The target was ribosome maturation factor RimM from a Dehalococcoidia bacterium, possibly just one domain of the protein. Its binding site combined strands, short helical stretches and loops, with both hydrophobic and charged side chains.

Target sequence: MTRSERTQAPVTIPDDHVVVGVIIGAWGLRGDVKVQAHSDYPDRFAPGSSVYLDNERCDILRVHGHKVGYVVGLDGVPDRTSAELLRGKTLTVPASELPSLDDDTFFYFDIIDMAVRTTSGESLGRIEEILSSGGNDVYIVRGAGKEVLIPAARDYINEVDVESGVMTVSLPEGYLD

The binder was an antibody Fv, with its heavy chain (HC) and light chain (LC) each numbered sequentially. Residues without a chain label belong to the target.

Starting Fv: VH: QVQLQQPGTDLVKPGASVKLSCKASGYTFTYYDVHWVKQRPGQGLEWIGNIFPLFDITNQNEKFKNKATLTVDKSSSTAYMHLSSLTSEDSAVYYCAIGIDVLEYWGQGTTLTVSS VL: DIVMTQSQKFMSTSVGDRVSVTCKASQNLYDELAWYQQKPGQSPKALIYSVSTRQSGVPDRFTGSGSGTDFTLTISDVQSEDLTEYFCEQDVQFPFTFGGGTKLEIK

Computed backbone of the complex, before any changes:
């Protein structure tokens, strides 16, 4: 059974996962999908890497460049018909498996209360808490009406300007629905 | 300005090998597949293959799998195509090109002549 | 391999005419079809992608149409610089393949 045949109803992503891409359509005839990447990490979609689709682990089999980011061959997606059924689905990874931010050290005092904005300039609030886990820390951002959890990982953090007190992030569409 | 620079001509003997170059500038080299295309008069355009420089991953037309080898040098933003065991059938213009939905930017092509 | 057929190798036309170049694929291309122009001694130039989307800088007189396996490049109000060669190309699967070309000539 192909992965597309097993995904007949919406699937809630696990609390400990983060979105790294969105499938926006099929490409070609072999089951490849066009992926709008929501990650700056260079090796995110390298062949042999794994992502999750409908909460099941998928290996990346093939990749090449495309106008919207990447074209990706996923294990368990054997043809274009199967790939077309995946349009709109998200690719996720466990937050604990994200590559950490750079080796640069940030003190707790420097991070707490930073203003957080998207790359388009939208304010998300301020960092009120830092949750430690077995992997990356998670910044809890509040103050713009909704609580936003942001892993301290290269996939999401574009810039940390300690002097100005501003953190700039890239978030995928639908990440915070 | 996006540019793909190719040497204009190369003359080689049958049985030899040649390494054709394509030097890229004006864009982030690792973001785009580099494609190679052969053109013989009367035979039109033939896609040889491509290489994705970020992961060094190739896709190649089966017709050319024992003829052409595609590589990149990321530090010099240069793509290479090695052609082996040359015959008169290999005399052609060879283009490199880049793009996403279409090959938007093309080199000027290298005219390879394999004299008998 | 997907075979791309341009059945008319040569077409005669005049400046100011409307001309249509056809391309037929051996299987469904969905929206993965492009058109290129090539002038003598020059590299190909992309005109149209995704069947009907013009590249930046391509004049309005070039339009692409079609679906499935049958595609057309139409040039309205042909200019003297348009009297050159045109290729269709599919990028729906590897290997990418080109049509054999259609050369527009002065009548």
């Amino acid at each position: 059974m192909t992965r597309s045949e097993r995904t007949q109803a919406p699937v809630t992503i696990p609390d400990d996962h983060v979105v790294v891409g969105v499938i926006i359509g099929a490409w070609g005839l072999r089951g490849d999908v066009k992926v709008q990447a929501h990650s700056d990490y260079p090796d995110r979609f390298a062949p042999g890497s794994s992502v999750y689709l409908d909460n099941e682990r998928c290996d990346i089999l093939r990749v090449h460049g495309h106008k919207v980011g990447y074209v990706v061959g996923l294990d368990g997606v054997p043809d274009r018909t199967s790939a077309e059924l995946l349009r709109g689905k998200t690719l996720t990874v466990p937050a604990s498996e994200l590559p950490s931010l750079d080796d640069d050290t940030f003190f707790y005092f420097d991070i707490i209360d930073m203003a957080v904005r998207t790359t388009s300039g939208e304010s998300l609030g301020r960092i009120e808490e830092i949750l430690s886990s077995g992997g990356n820390d998670v910044y809890i951002v509040r103050g713009a009406g909704k609580e936003v959890l942001i892993p301290a990982a290269r996939d999401y953090i574009n810039e940390v300007d300690v002097e100005s007190g501003v953190m700039t992030v890239s978030l995928p569409e639908g990440y915070l629905d | 300005q996006v540019q793909l620079q190719q040497p204009g001509t190369d003359l080689v003997k049958p049985g030899a090998s040649v390494k054709l170059s394509c030097k890229a500038s004006g864009y982030t080299f690792t973001y785009y597949d580099v494609h190679w295309v052969k053109q013989r008069p009367g035979q039109g355009l033939e896609w040889i293959g491509n290489i994705f420089p970020l992961f060094d991953i190739t896709n190649q037309n089966e017709k050319f799998k024992n003829k052409a080898t595609l590589t990149v040098d990321k530090s010099s933003s240069t793509a290479y195509m090695h052609l082996s065991s040359l015959t008169s059938e290999d005399s052609a213009v060879y283009y490199c090109a880049i793009g996403i939905d279409v090959l938007e930017y093309w080199g000027q092509g290298t005219t390879l002549t394999v004299s008998s | 391999d997907i075979v791309m057929t341009q059945s008319q190798k040569f077409m005669s036309t005049s400046v100011g005419d409307r001309v249509s170049v056809t391309c037929k694929a051996s299987q469904n291309l969905y929206d993965e079809l492009a058109w290129y122009q090539q002038k003598p001694g020059q590299s190909p130039k992309a005109l149209i992608y995704s069947v009907s989307t013009r590249q930046s800088g391509v004049p309005d007189r070039f339009t692409g149409s079609g679906s499935g396996t049958d595609f057309t490049l139409t040039i309205s109000d042909v200019q003297s610089e348009d009297l050159t060669e045109y290729f269709c190309e599919q990028d729906v699967q590897f290997p990418f393949t080109f049509g054999g070309g259609t050369k527009l000539e002065i009548k």

At the start, HC CDR-H2 lay against Pro42 to Pro47, Val63 to Gly65 and Tyr70. CDR-H3 met His66 and Lys67, while the LC covered Trp27 to Leu29 and reached Arg80. Each design was built on and compared with the best one so far, called the template. All structures, and all gains, losses and neutral effects, were computed rather than measured.

## Design 1

For the variant combining HC Ile100 to Gln, LC Glu32 to Tyr and LC Val92 to Asn, predicted affinity declined. HC Ile100 had packed against His66 and Lys67, LC Val92 had rested on Gly28 and Leu29, and LC Glu32 had grazed Trp27 and Lys34. The variant could not be placed reliably on the target. Making two hydrophobic contacts polar may have hurt, as may removing an acid near a lysine.

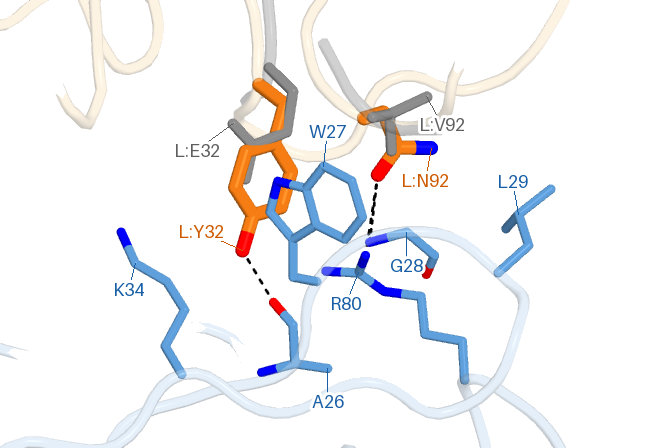
LC Glu32 to Tyr and LC Val92 to Asn near Trp27, Gly28, Leu29 and Lys34, with old side chains gray, new ones orange and target residues blue. The close-ups each come from a single predicted structure, whose polar contacts are dashed; a bond that most other predictions lack is treated as absent in the text.

## Design 2

With HC Phe52 to Leu, HC Leu54 to Ile and LC Val92 to Phe, the modelled interaction was strengthened. HC Leu52 kept the ring's contacts with His64, Gly65 and Tyr70. HC Ile54 settled against Asp43, whereas leucine had only brushed Pro42 and Tyr70. In CDR-L3, LC Phe92 offered Gly28 and Leu29 a broader nonpolar face. A closer hydrophobic fit was a plausible cause, though no substitution could be credited alone. All three entered the template.

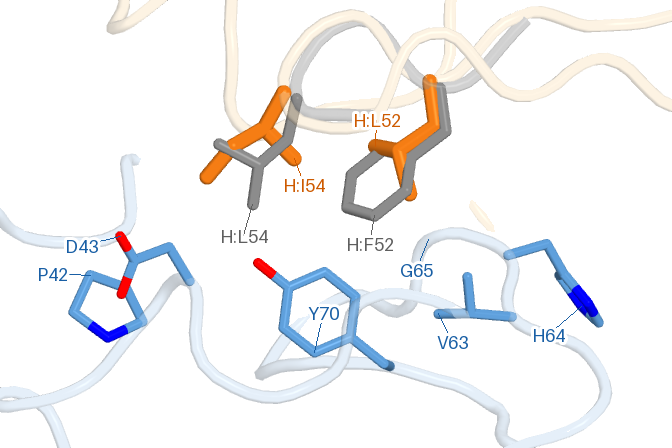
HC Phe52 to Leu and HC Leu54 to Ile near Asp43, His64, Gly65 and Tyr70, with the old binder laid onto the new pose.

## Design 3

Expected affinity was reduced after HC Tyr32 to Phe and HC Phe55 to Leu. HC position 32 only skimmed Lys67 with either ring. HC Phe55 had spanned Asp43, Phe45, Ala46, Val63 and Tyr70, but leucine made just glancing contact with Pro42, Asp43 and Val63. HC Leu52 also lost His64, and HC Ile54 lost Asp43. The smaller side chain probably underfilled this patch and loosened CDR-H2. The template was kept.

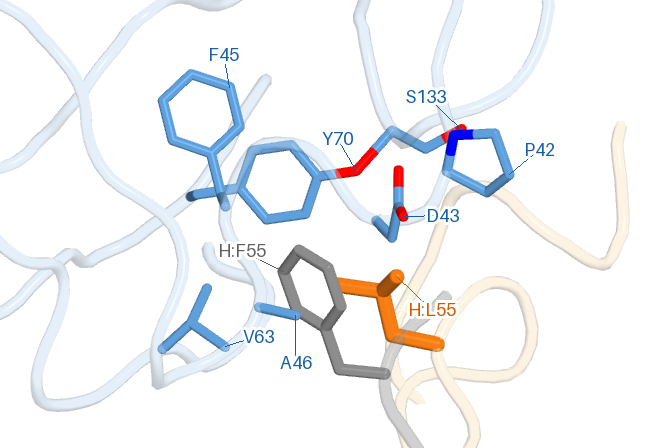
HC Phe55 to Leu among Pro42, Asp43, Phe45, Ala46, Val63 and Tyr70.

## Design 4

For the variant with HC Leu52 to Phe, HC Phe55 to Tyr and HC Asp56 to Gly, computed affinity fell sharply. No dependable pose emerged. Phenylalanine at HC position 52 had been accommodated at the start, and HC Asp56 had no stable target contact. The new hydroxyl may have suited the largely nonpolar surroundings of HC Phe55 poorly, or glycine may have made the loop too flexible.

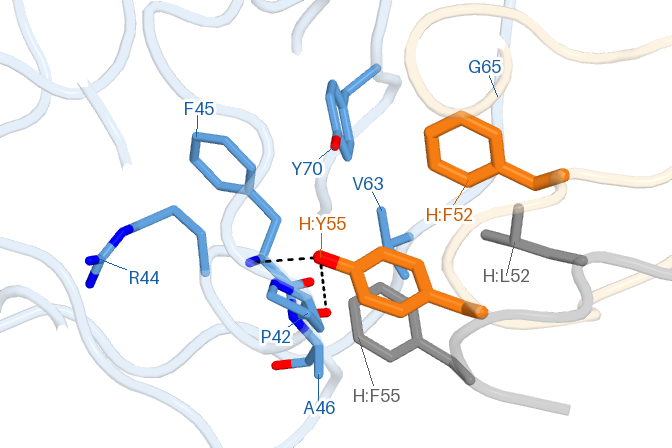
HC Phe55 to Tyr and HC Leu52 to Phe near Pro42, Phe45, Ala46, Val63, Gly65 and Tyr70.

## Design 5

In the LC Tyr30 to Trp variant, the predicted interaction was essentially preserved. Both CDR-L1 rings packed against Arg80, as aromatic faces often do with arginine. The larger ring brought no evident advantage, so tyrosine stayed.

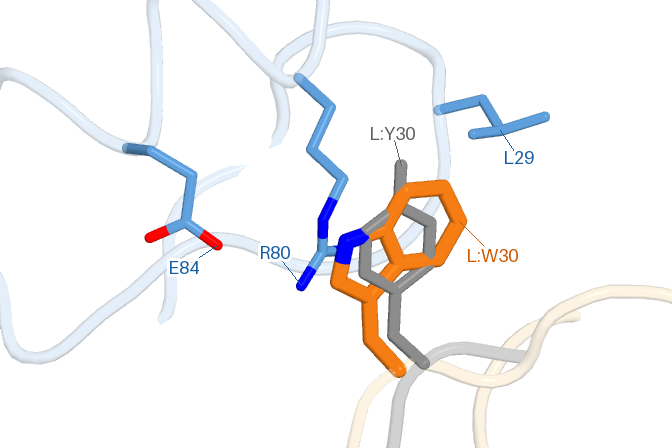
LC Tyr30 to Trp beside Leu29, Arg80 and Glu84.

## Design 6

After HC Thr28 to Leu, LC Phe92 to Tyr and LC Gln93 to Met, modelled affinity was greatly reduced. The complex was too uncertain to assign new contacts. Of the replaced residues, only LC Phe92 had packed firmly, on Gly28 and Leu29. LC Gln93 had just reached Trp27, and HC Thr28 had no lasting contact. Polarity at LC position 92 was a possible culprit, as in design 1, but neither design isolated it.

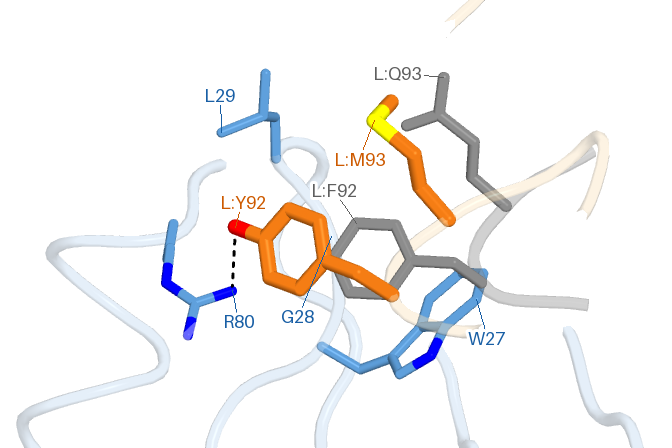
LC Phe92 to Tyr and LC Gln93 to Met near Trp27, Gly28, Leu29 and Arg80.

## Design 7

For the variant pairing HC Ile57 to Val with LC Glu32 to Asp, predicted affinity improved. HC Val57 retained Pro47 and added Val63. LC Asp32 kept the salt bridge that glutamate made to Lys34 in the template, and LC Phe92 gained a backbone-to-backbone hydrogen bond with Gly28. Each side chain was one carbon smaller with the same chemistry, which may have let the loops seat more closely. Both were carried forward.

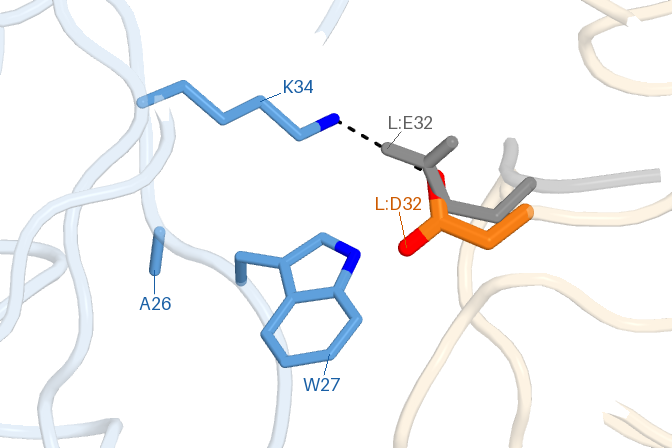
LC Glu32 to Asp beside Ala26, Trp27 and Lys34.

## Design 8

With HC Tyr31 to Phe and HC Ile54 to Leu, the computed interaction was weakened. Either ring at HC position 31 packed on Pro42. HC Leu54, however, traded isoleucine's packing on Asp43 for marginal contact with Pro42, Asp43 and Tyr70, and the pose shifted. This agreed with design 2 in suggesting that isoleucine's shape fitted better, although the lost hydroxyl could also have mattered. Neither substitution was kept.

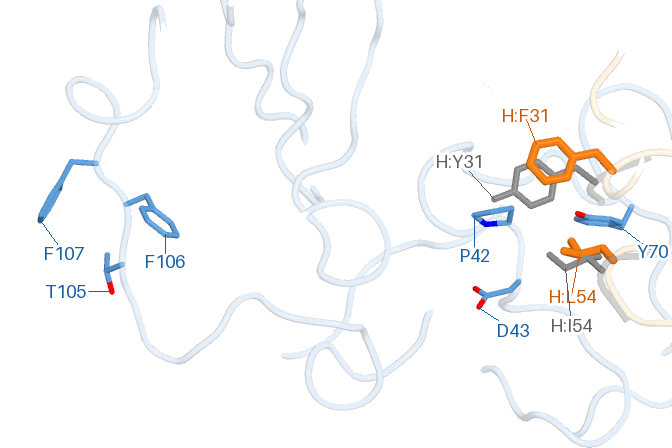
HC Tyr31 to Phe and HC Ile54 to Leu near Pro42, Asp43 and Tyr70.

## Design 9

Expected affinity was much lower after HC Asp33 to His and HC Ile100 to Tyr. In the template, HC Asp33 hydrogen-bonded to the Gly65 backbone, while HC Ile100 packed on Lys67 and shared a backbone hydrogen bond with it. The variant had no credible pose. Two bulkier rings may have crowded a stretch where backbone bonding required a close approach.

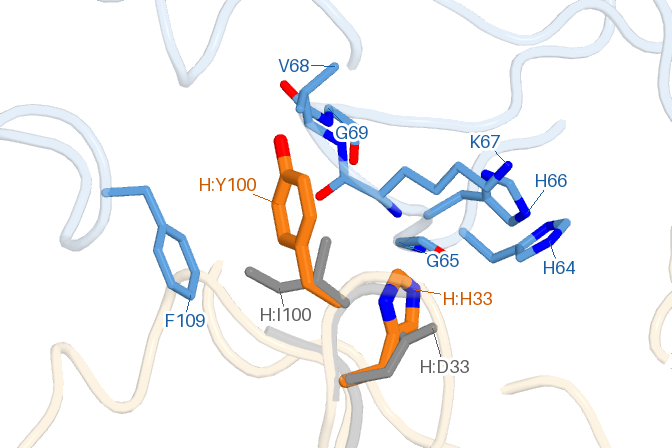
HC Asp33 to His and HC Ile100 to Tyr near His64, Gly65, His66 and Lys67, with the variant laid onto the earlier design's pose.

## Design 10

For the variant with HC Phe55 to Leu, HC Asp101 to Gly and LC Phe96 to Ile, predicted affinity dropped steeply. Its placement remained unresolved. The substitutions removed the ring on the patch around Phe45, an acidic side chain lying against Lys67, and a ring packed on Trp27. Stripping contact from three parts of the site at once was probably too much.

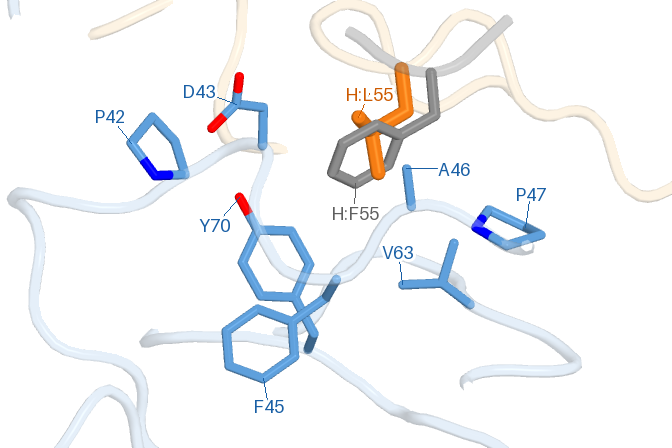
HC Phe55 to Leu near Asp43, Phe45, Ala46, Pro47, Val63 and Tyr70.

## Design 11

In the variant combining HC Tyr31 to Phe, HC Phe55 to Met and LC Phe94 to Tyr, the modelled interaction was severely weakened. No trustworthy pose was found. HC Tyr31 had rested on Pro42, and LC Phe94 on Trp27 and His64. Flexible methionine may have been a poor stand-in for the flat ring of HC Phe55, though either hydroxyl change could have contributed.

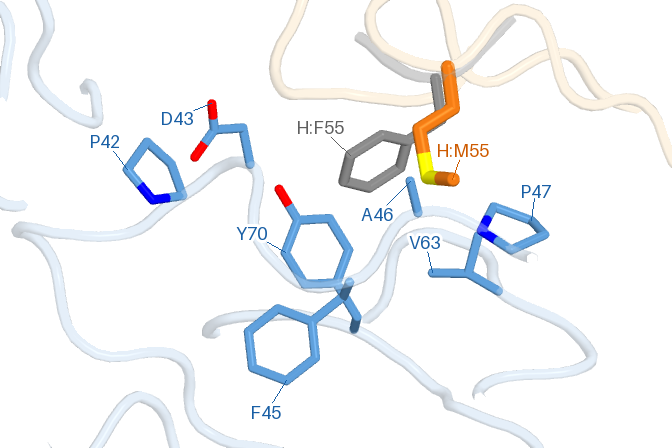
HC Phe55 to Met near Phe45, Ala46, Pro47, Val63 and Tyr70, with the variant laid onto the earlier design's pose.

## Design 12

Predicted affinity improved after HC Gly99 to Asn. Glycine had made no consistent contact, whereas asparagine packed against Lys67. The pose shifted, and HC Ile100 gave up its own packing on that lysine. The gain therefore seemed to come from a new arrangement of CDR-H3 around Lys67, perhaps helped by a less flexible backbone. This design became the template.

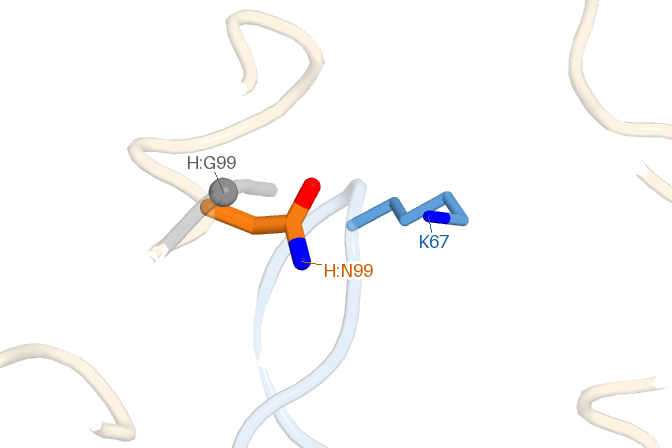
HC Gly99 to Asn beside Lys67, with the old binder laid onto the new pose.

## Design 13

For the variant with HC Asn99 to Gly and LC Tyr30 to Trp, computed affinity declined. Glycine lost the contact with Lys67, while tryptophan kept Arg80 and added Leu29. Since the same tryptophan had been neutral in design 5, removing the asparagine was the likelier cause. The template stood.

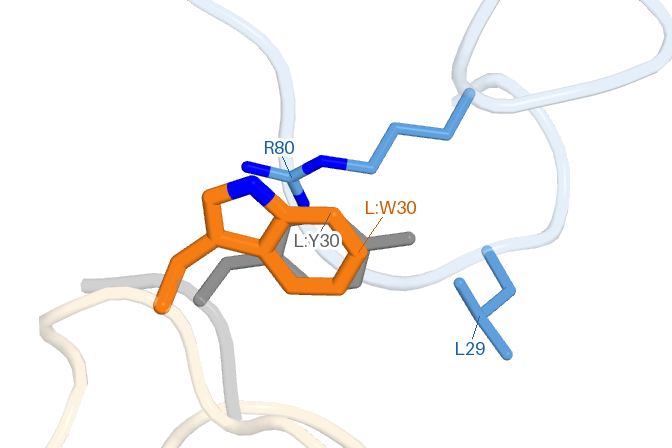
LC Tyr30 to Trp beside Leu29 and Arg80.

## Design 14

In the LC Phe94 to Lys variant, the predicted interaction was weakened. Lysine still packed on His64 but no longer on Trp27, and a new hydrogen bond from LC Tyr36 to Lys67 did not make up the difference. A flexible, charged side chain apparently could not replace a ring against the tryptophan, and phenylalanine was retained.

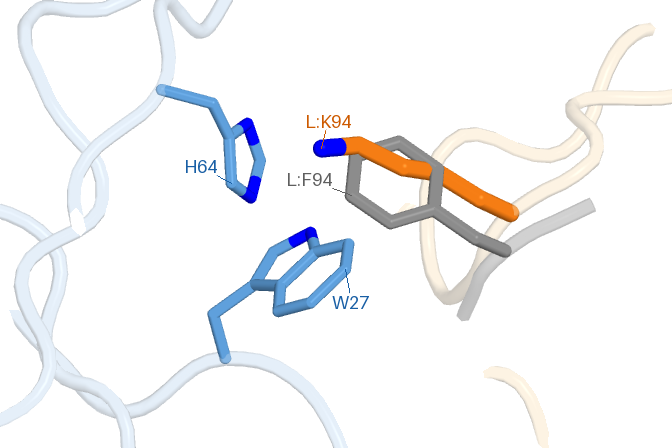
LC Phe94 to Lys near Trp27 and His64.

## Design 15

Expected affinity was about the same after LC Leu33 to Phe. Neither side chain at this CDR-L1 position made steady contact with the target, which probably explained the lack of effect. Leucine stayed.

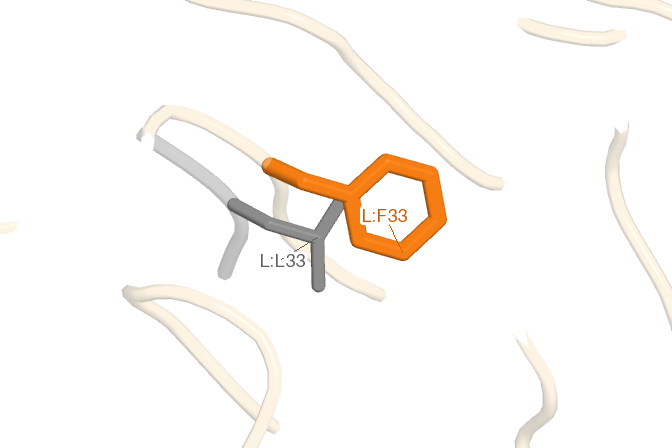
LC Leu33 to Phe, with no target residue close enough to be drawn.

## Overall result

Design 12 was the best, with far better predicted binding than the starting Fv and a moderately confident interface. It carried HC Phe52 to Leu, Leu54 to Ile, Ile57 to Val and Gly99 to Asn, plus LC Glu32 to Asp and Val92 to Phe.

Final Fv: VH: QVQLQQPGTDLVKPGASVKLSCKASGYTFTYYDVHWVKQRPGQGLEWIGNILPIFDVTNQNEKFKNKATLTVDKSSSTAYMHLSSLTSEDSAVYYCAINIDVLEYWGQGTTLTVSS VL: DIVMTQSQKFMSTSVGDRVSVTCKASQNLYDDLAWYQQKPGQSPKALIYSVSTRQSGVPDRFTGSGSGTDFTLTISDVQSEDLTEYFCEQDFQFPFTFGGGTKLEIK

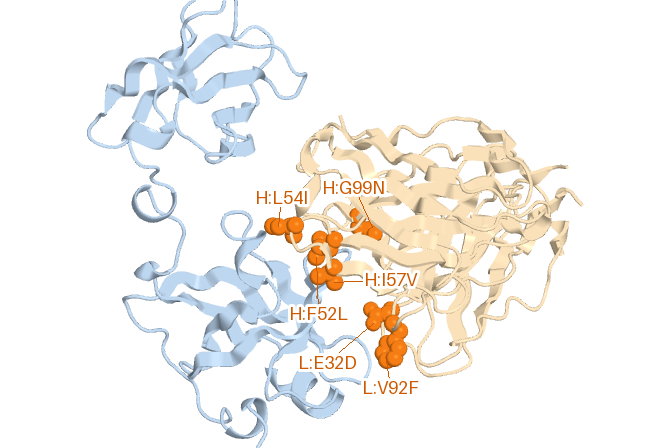
The whole final complex, with the target pale blue, the binder pale orange and side chains that differ from the start as orange spheres.

## What the predictions favored

The predictions favored a hydrophobic CDR-H2, with HC Phe55 on the patch of Phe45, Ala46, Pro47 and Val63, flanked by aliphatic HC Leu52, Ile54 and Val57. They also favored aromatic packing from CDR-L3, with LC Phe94 and Phe96 on Trp27 and LC Phe92 over Gly28 and Leu29. Either tyrosine or tryptophan at LC position 30 suited Arg80.

The target's lysines were met by acids, Lys34 by LC Asp32 and Lys67 by HC Glu104. Lys67 also packed against HC Asn99 and LC Tyr49 and formed a backbone hydrogen bond with HC Val102. Nearby, the small HC Asp33 bonded to the Gly65 backbone.

The clearest things to avoid were lysine at LC position 94 and glycine at HC position 99, both tested by single substitutions. Replacing HC Phe55, making LC position 92 polar, or putting rings at HC positions 33 and 100 also lowered predicted affinity, but these were only tried in combinations, so the individual blame remained uncertain.